A nanobody against an XRE-family transcriptional regulator

The surface this nanobody covers on the XRE-family transcriptional regulator from Pseudomonadota is made of several helical segments and the loops between them. It offers a mixture of exposed backbone, acidic side chains and hydrophobic groups. Everything that follows is in silico: the structures are modelled and the changes in binding are predicted, not measured.

Target sequence: MKNKRRSFGKILRQIRVQSGFTQEALGLESGIDRSYISLIERGESSPTLDTILQLCTALDISLSYLAAKYESEMQQE

Starting nanobody sequence: QVQLVESGGGLVRTGGSLRLSCAASGSDAGNPSIKWYRQAPGLQREWIATIYRSGTTTYASSVEGRFTGSRENEETVYLYLNNLEPEDTAVYYCEVFKVILGVSYWGQGTQVTVSS

Predicted complex (target, then binder):
């Protein structure tokens, strides 16, 4: 559980930074509280599917793209 | 494919104002977040603002308070340049980065020249 959250948080942060978002801007664009985004990125919270989908929409990515990046990160862990 | 066209540059006196526009088109455009950069002669390209899909805008400290970004629609954003100084003289570019493709698209740029 913790390794899975940590890997997801790492990938979310990477995609967010690559896309040019601050945590604040991603929060505003997604409707997800900025502090919750911070917890997710640090691996301290497990997002719901609804939260994941809202983040994908704001970042202009597909769920499958996010899933592929996550699976690749898990293989390296 | 994303095509970007900047416009609105020109020659203005110190203290003047300009409105730049960036129009995004093409099969992959979508409603993209659009970043503004500038490049003065002999210097590195400098990020100055990001206009997100909703119109929310963030700024580099060098322009905060003087420049204002807004989104007109899904294709077009504006960057309002106020209280211009000679140091703001540069070619201004917009960029779209498509994360899924791993590719940046750039416009040709629009020249802003601020005379004393």
């Amino acid at each position: 559980m913790k390794n899975k959250r940590r890997s997801f948080g790492k990938i979310l942060r990477q995609i967010r930074v690559q896309s040019g978002f601050t945590q604040e801007a991603l929060g505003l664009e997604s409707g997800i509280d900025r502090s919750y985004i911070s917890l997710i990125e640090r691996g301290e919270s497990s997002p719901t599917l609804d939260t994941i989908l809202q983040l994908c929409t704001a970042l202009d990515i597909s769920l499958s793209y996010l899933a592929a990046k996550y699976e690749s990160e898990m293989q390296q862990e | 494919q994303v095509q970007l066209v900047e416009s609105g540059g020109g020659l203005v006196r110190t203290g003047g104002s300009l409105r730049l526009s960036c129009a995004a088109s093409g099969s992959d455009a979508g409603n993209p977040s659009i970043k503004w950069y500038r490049q003065a002669p002999g210097l590195q390209r400098e990020w100055i603002a990001t206009i997100y899909r909703s119109g929310t805008t963030t700024y580099a400290s060098s322009v905060e308070g003087r420049f204002t970004g807004s989104r007109e629609n899904e294709e077009t954003v504006y960057l309002y340049l106020n209280n211009l100084e000679p140091e703001d003289t540069a070619v201004y570019y917009c960029e779209v980065f498509k994360v899924i493709l791993g590719v940046s698209y750039w416009g040709q740029g629009t020249q802003v020249t601020v005379s004393s």

Residues are numbered sequentially along each chain, not by an antibody scheme. At the outset, the nanobody's CDR2 loop meets target Gly20, Phe21, Ala25, Glu29, Thr57 and Asp60, while CDR3 meets Gln18, Ser19, Asp60, Ile61 and Tyr65. Each round edits the baseline, the best design so far.

1. In CDR2, changing tyrosine 52 to tryptophan makes computed binding go down. The tyrosine hydrogen-bonds to the backbone of target Gly20 and lies against Gly20, Phe21, Ala25 and Glu29. Tryptophan is bulkier and lacks the hydroxyl, so it may fit poorly, but the variant cannot be placed reliably enough to tell. The baseline stands.

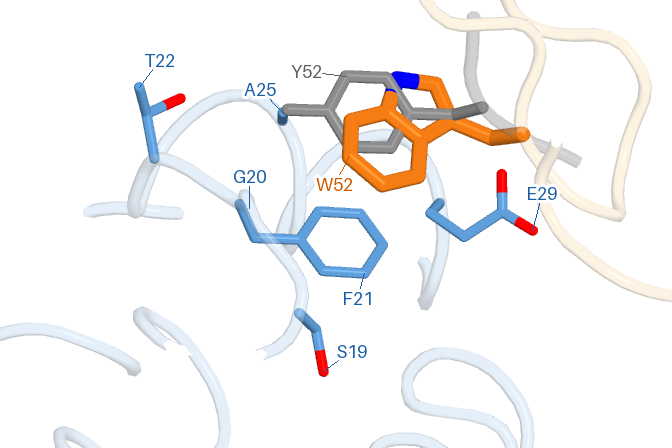
Tyrosine 52 to tryptophan near target Gly20, Phe21, Ala25 and Glu29, with the old side chain gray, the new one orange and target residues blue. Dashes in these pictures mark polar contacts in a single prediction; only those that persist from model to model count as bonds in the text.

2. Three edits come together: tyrosine 52 to leucine and serine 54 to tyrosine in CDR2, and phenylalanine 97 to valine in CDR3. The variant is predicted to bind more weakly and is dropped. In the baseline, Ser54 hydrogen-bonds to target Glu29 and Phe97 rests against target Gln18. With no dependable model of the new complex, the loss cannot be traced to one edit.

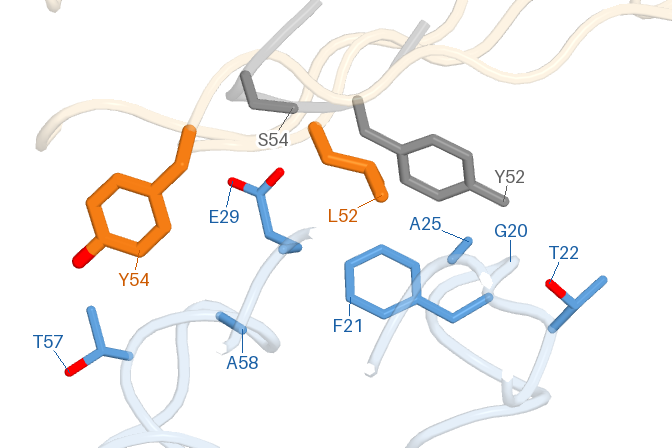
Tyrosine 52 to leucine and serine 54 to tyrosine, with target Gly20, Phe21, Ala25 and Glu29.

3. Arginine 53 to glutamine in CDR2, with phenylalanine 97 to tyrosine and isoleucine 100 to valine in CDR3, leaves computed binding about level. Gln53 gives up arginine's salt bridge to target Asp60, keeps the hydrogen bond to the Thr57 backbone, touches Ala58 and bonds to Glu29 through its own backbone. Tyr97 and Val100 keep their predecessors' partners, while nanobody Val99 trades target Ser19, Ile61 and Tyr65 for Gln18. None of the edits is kept.

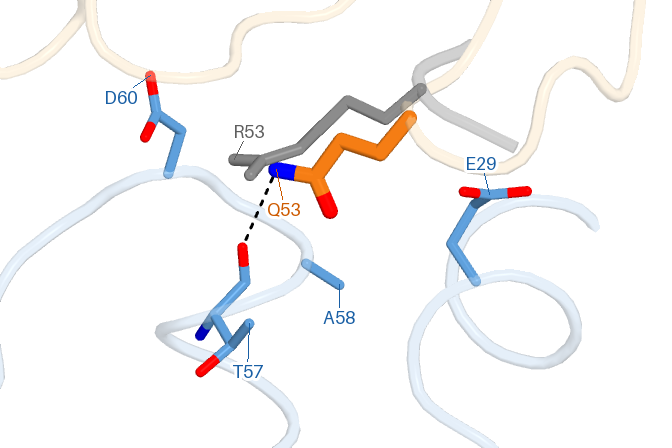
Arginine 53 to glutamine, with target Glu29, Thr57, Ala58 and Asp60.

4. With arginine 53 to leucine alone, the nanobody is predicted to bind more tightly. The arginine's links to target Thr57 and Asp60 give way to a hydrogen bond from the leucine backbone to Glu29. Nanobody Lys98 also loses its salt bridge to Asp60, but in CDR1, Pro32 now meets target Phe21 and Asp60, and Ser33 bonds to the Ser19 backbone. The gain probably reflects this reseating of the loops. Leu53 enters the baseline.

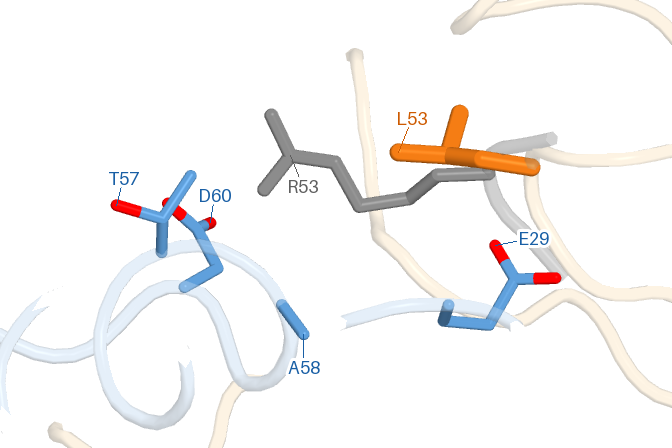
Arginine 53 to leucine, with target Glu29, Thr57, Ala58 and Asp60.

5. In CDR3, isoleucine 100 to glutamine sends computed binding up. Isoleucine lies against target Ile61 and Tyr65; glutamine keeps the Tyr65 contact and adds a hydrogen bond to the backbone of Ser62. A polar tip on a flexible chain seems to suit this spot, even though nanobody Val99 loses touch with target Ser19 and Tyr65. Gln100 is carried forward.

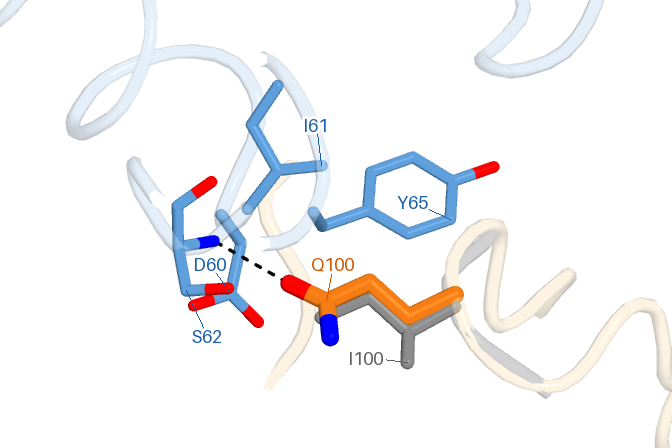
Isoleucine 100 to glutamine, with target Ile61, Ser62 and Tyr65.

6. Proline 32 to alanine in CDR1 joins tyrosine 52 to serine and leucine 53 to glycine in CDR2, and computed binding goes down sharply. Ala32 loses proline's contacts with target Phe21 and Asp60. Ser52 hydrogen-bonds to Glu29 but replaces neither the ring's packing nor the bond to Gly20, and Gly53 only grazes Glu29. Shrinking three side chains probably strips away too much surface, though their shares cannot be separated. All three edits are discarded.

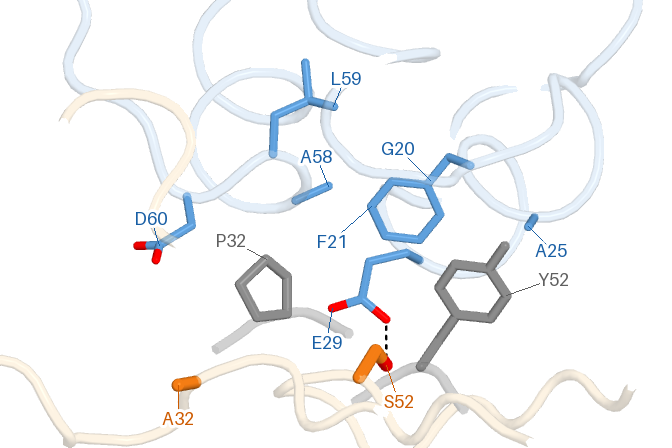
Tyrosine 52 to serine and proline 32 to alanine, with target Gly20, Phe21, Glu29 and Asp60.

7. After leucine 53 to threonine, the design is predicted to bind more weakly. The backbone bond to target Glu29 fades to a marginal contact, and nanobody Pro32 and Ser33 lose their hold, although the Lys98 salt bridge returns. Threonine branches close to the main chain and may favor a different loop shape. Leucine stays.

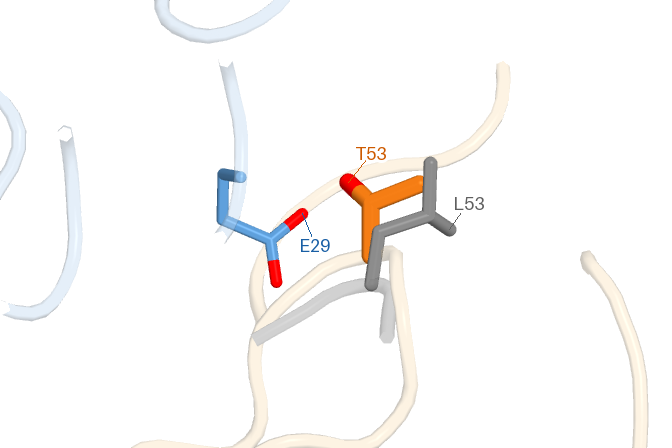
Leucine 53 to threonine, beside target Glu29.

8. Tyrosine 52 to phenylalanine, phenylalanine 97 to arginine and glutamine 100 to alanine together bring a large fall in computed binding. The edits remove the hydroxyl at 52, put a charge in place of the ring beside target Gln18, and delete the amide near target Ser62. Any of these could matter, and the variant's placement is too uncertain to choose among them. The baseline is unchanged.

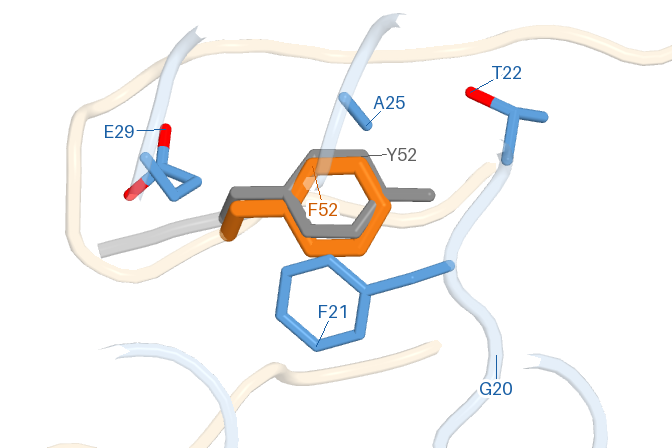
Tyrosine 52 to phenylalanine, laid onto the earlier design's pose, with target Gly20, Phe21, Ala25 and Glu29.

9. Computed binding goes down with phenylalanine 97 to glutamine. The ring's contact with target Gln18 becomes a hydrogen bond to that residue's backbone. Nanobody Val99 and Lys98 gain contacts, but Pro32 leaves target Phe21 and Asp60. A broad aromatic face apparently serves better here than an added hydrogen bond, and Phe97 remains.

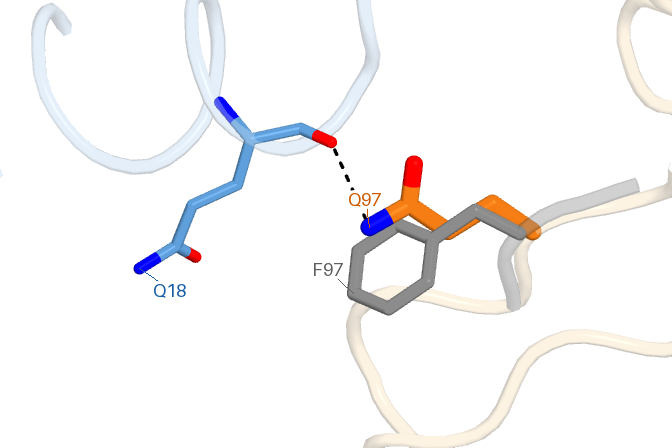
Phenylalanine 97 to glutamine, beside target Gln18.

10. CDR2 receives threonine 50 to serine, leucine 53 to phenylalanine and serine 54 to alanine, and the result is predicted to bind more tightly. Position 50 goes from brushing target Gly20 to having no lasting contact. Phe53 and Ala54 keep their backbone bonds to target Glu29, with alanine packing against it in place of serine's extra hydrogen bond. Nanobody Gly55 adds another backbone bond to Glu29, Thr56 reaches target Leu28, and the Asn31 backbone bonds to target Asp60, while the Pro32 and Ser33 contacts vanish. A closer wrap around Glu29 may explain the gain, but no single edit can be credited. All three are adopted.

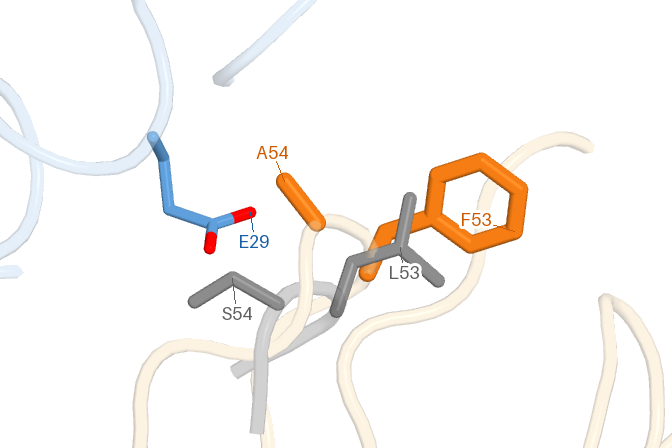
Serine 54 to alanine and leucine 53 to phenylalanine, beside target Glu29.

11. Also in CDR2, threonine 56 to glycine lowers computed binding. Threonine lies against target Leu28 and Glu29 and hydrogen-bonds to Glu29 through both side chain and backbone. Glycine keeps only the backbone bond, and nanobody Phe53 and Gly55 lose theirs, suggesting that threonine steadies the whole turn. Thr56 is retained.

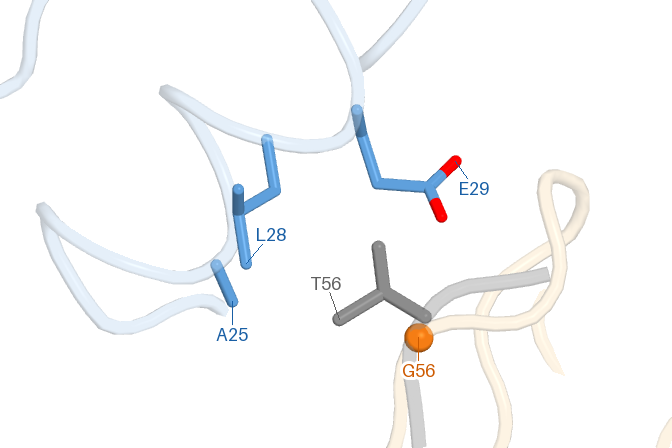
Threonine 56 to glycine, with target Ala25, Leu28 and Glu29.

12. Computed binding goes up with alanine 54 to lysine. Both residues touch target Glu29 and bond to it through their backbones, and nanobody Tyr52 regains its packing against target Gly20. A positive charge near the glutamate may help, but no salt bridge appears, so the contacts explain the gain only in part. Lys54 joins the baseline.

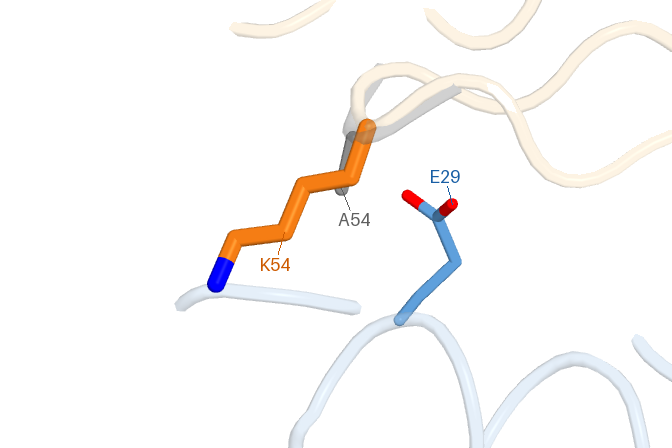
Alanine 54 to lysine, beside target Glu29.

13. Tyrosine 52 to leucine, now on its own, gives a design predicted to bind far more weakly. Leucine still touches target Phe21 and Glu29 but loses Ala25 and both the packing and the hydrogen bond at Gly20. A new bond from nanobody Lys35 to the target Ser19 backbone does not compensate. The site seems to need tyrosine's particular shape and polar tip, so Tyr52 stays.

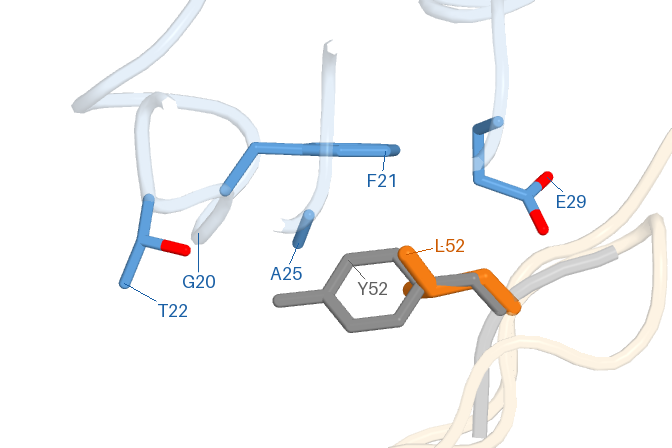
Tyrosine 52 to leucine, with target Gly20, Phe21, Ala25 and Glu29.

14. In CDR3, valine 99 to glutamine makes little difference to computed binding. Valine touches target Ile15 and Gln18, whereas glutamine lies against Ile15, Ile61 and Tyr65 and hydrogen-bonds to Gln18, Ser19 and Tyr65. The new bonds may merely repay the cost of taking an amide out of water. Valine is kept.

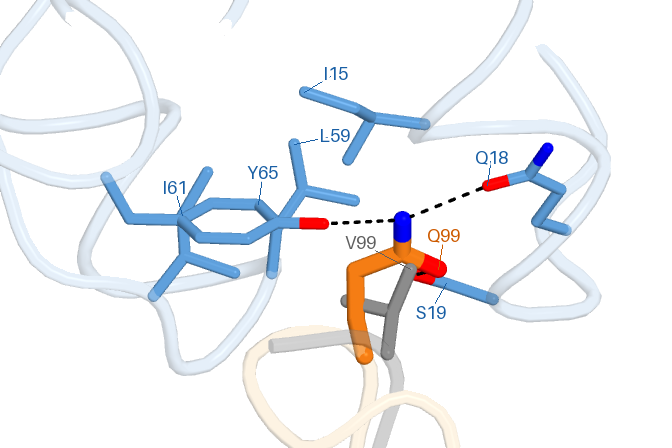
Valine 99 to glutamine, with target Ile15, Gln18, Ser19, Ile61 and Tyr65.

15. With phenylalanine 97 to tyrosine alone, computed binding holds steady. Either ring rests against target Gln18, and the added hydroxyl finds no partner on the target. The baseline keeps phenylalanine.

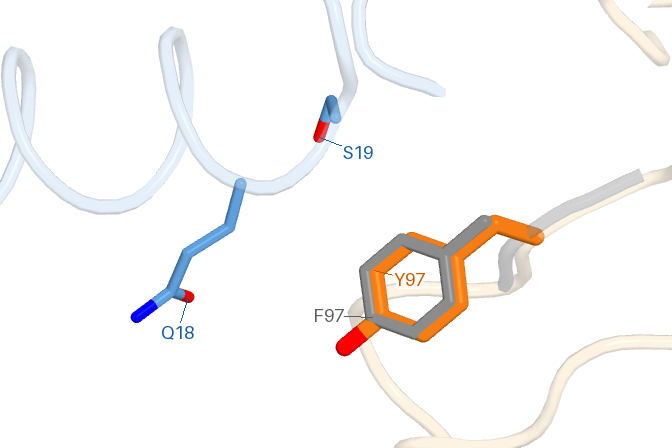
Phenylalanine 97 to tyrosine, with target Gln18 and Ser19.

16. In CDR1, asparagine 31 to histidine leaves predicted binding much as it was. The hydrogen bond to target Asp60 comes from the backbone, which probably explains why it survives the swap, though nanobody Tyr52 stops packing against target Gly20. The edit is not taken up.

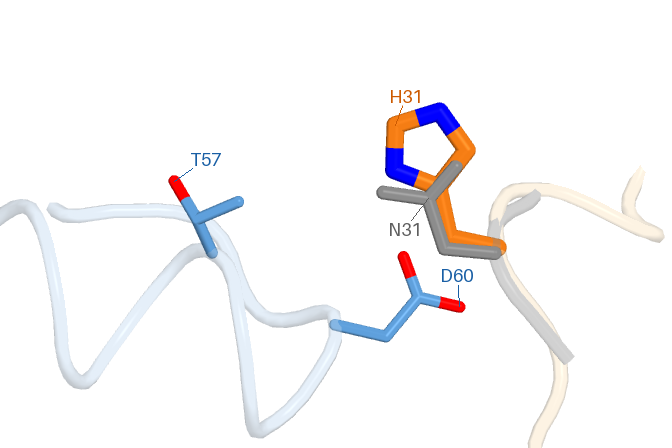
Asparagine 31 to histidine, with target Thr57 and Asp60.

The best design is the one from round 12, which differs from the start by Ser50, Phe53, Lys54 and Gln100. It is predicted to bind far more tightly than the starting nanobody, although its modelled interface is only moderately certain.

Final nanobody sequence: QVQLVESGGGLVRTGGSLRLSCAASGSDAGNPSIKWYRQAPGLQREWIASIYFKGTTTYASSVEGRFTGSRENEETVYLYLNNLEPEDTAVYYCEVFKVQLGVSYWGQGTQVTVSS

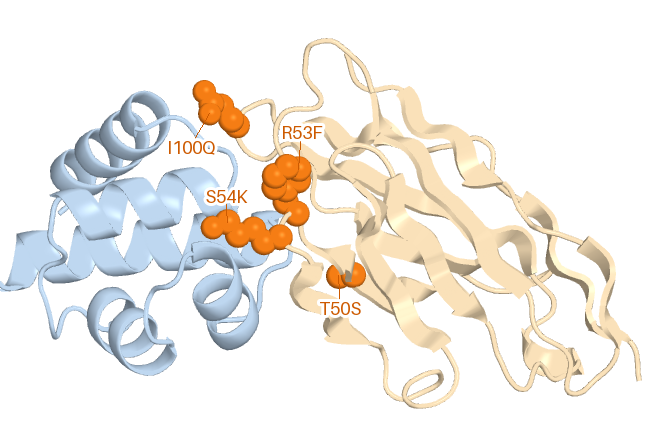
The final complex, with the target pale blue, the nanobody pale orange and the side chains that differ from the start as orange spheres.

The predictions favor a CDR2 that surrounds target Glu29 with backbone hydrogen bonds from nanobody positions 53 to 56. Within that turn they favor a large hydrophobic residue at 53, lysine over alanine at 54, and threonine at 56 to cover target Ala25 and Leu28. Tyrosine at 52 spans target Gly20, Phe21, Ala25 and Glu29, and every design that replaces it is predicted to bind more weakly.

In CDR3, the predictions favor an aromatic ring at 97 against target Gln18 and glutamine at 100 to meet target Ser62 and Tyr65. Position 99 accepts valine or glutamine, and CDR1 position 31 accepts asparagine or histidine. Nanobody Lys98 pairs with target Asp60 in the final design, but that salt bridge also appears in variants with lower computed binding, so it is a poor guide by itself. The edits to avoid are those that replace Tyr52, put threonine at 53, strip the side chain from 56 or give up the ring at 97.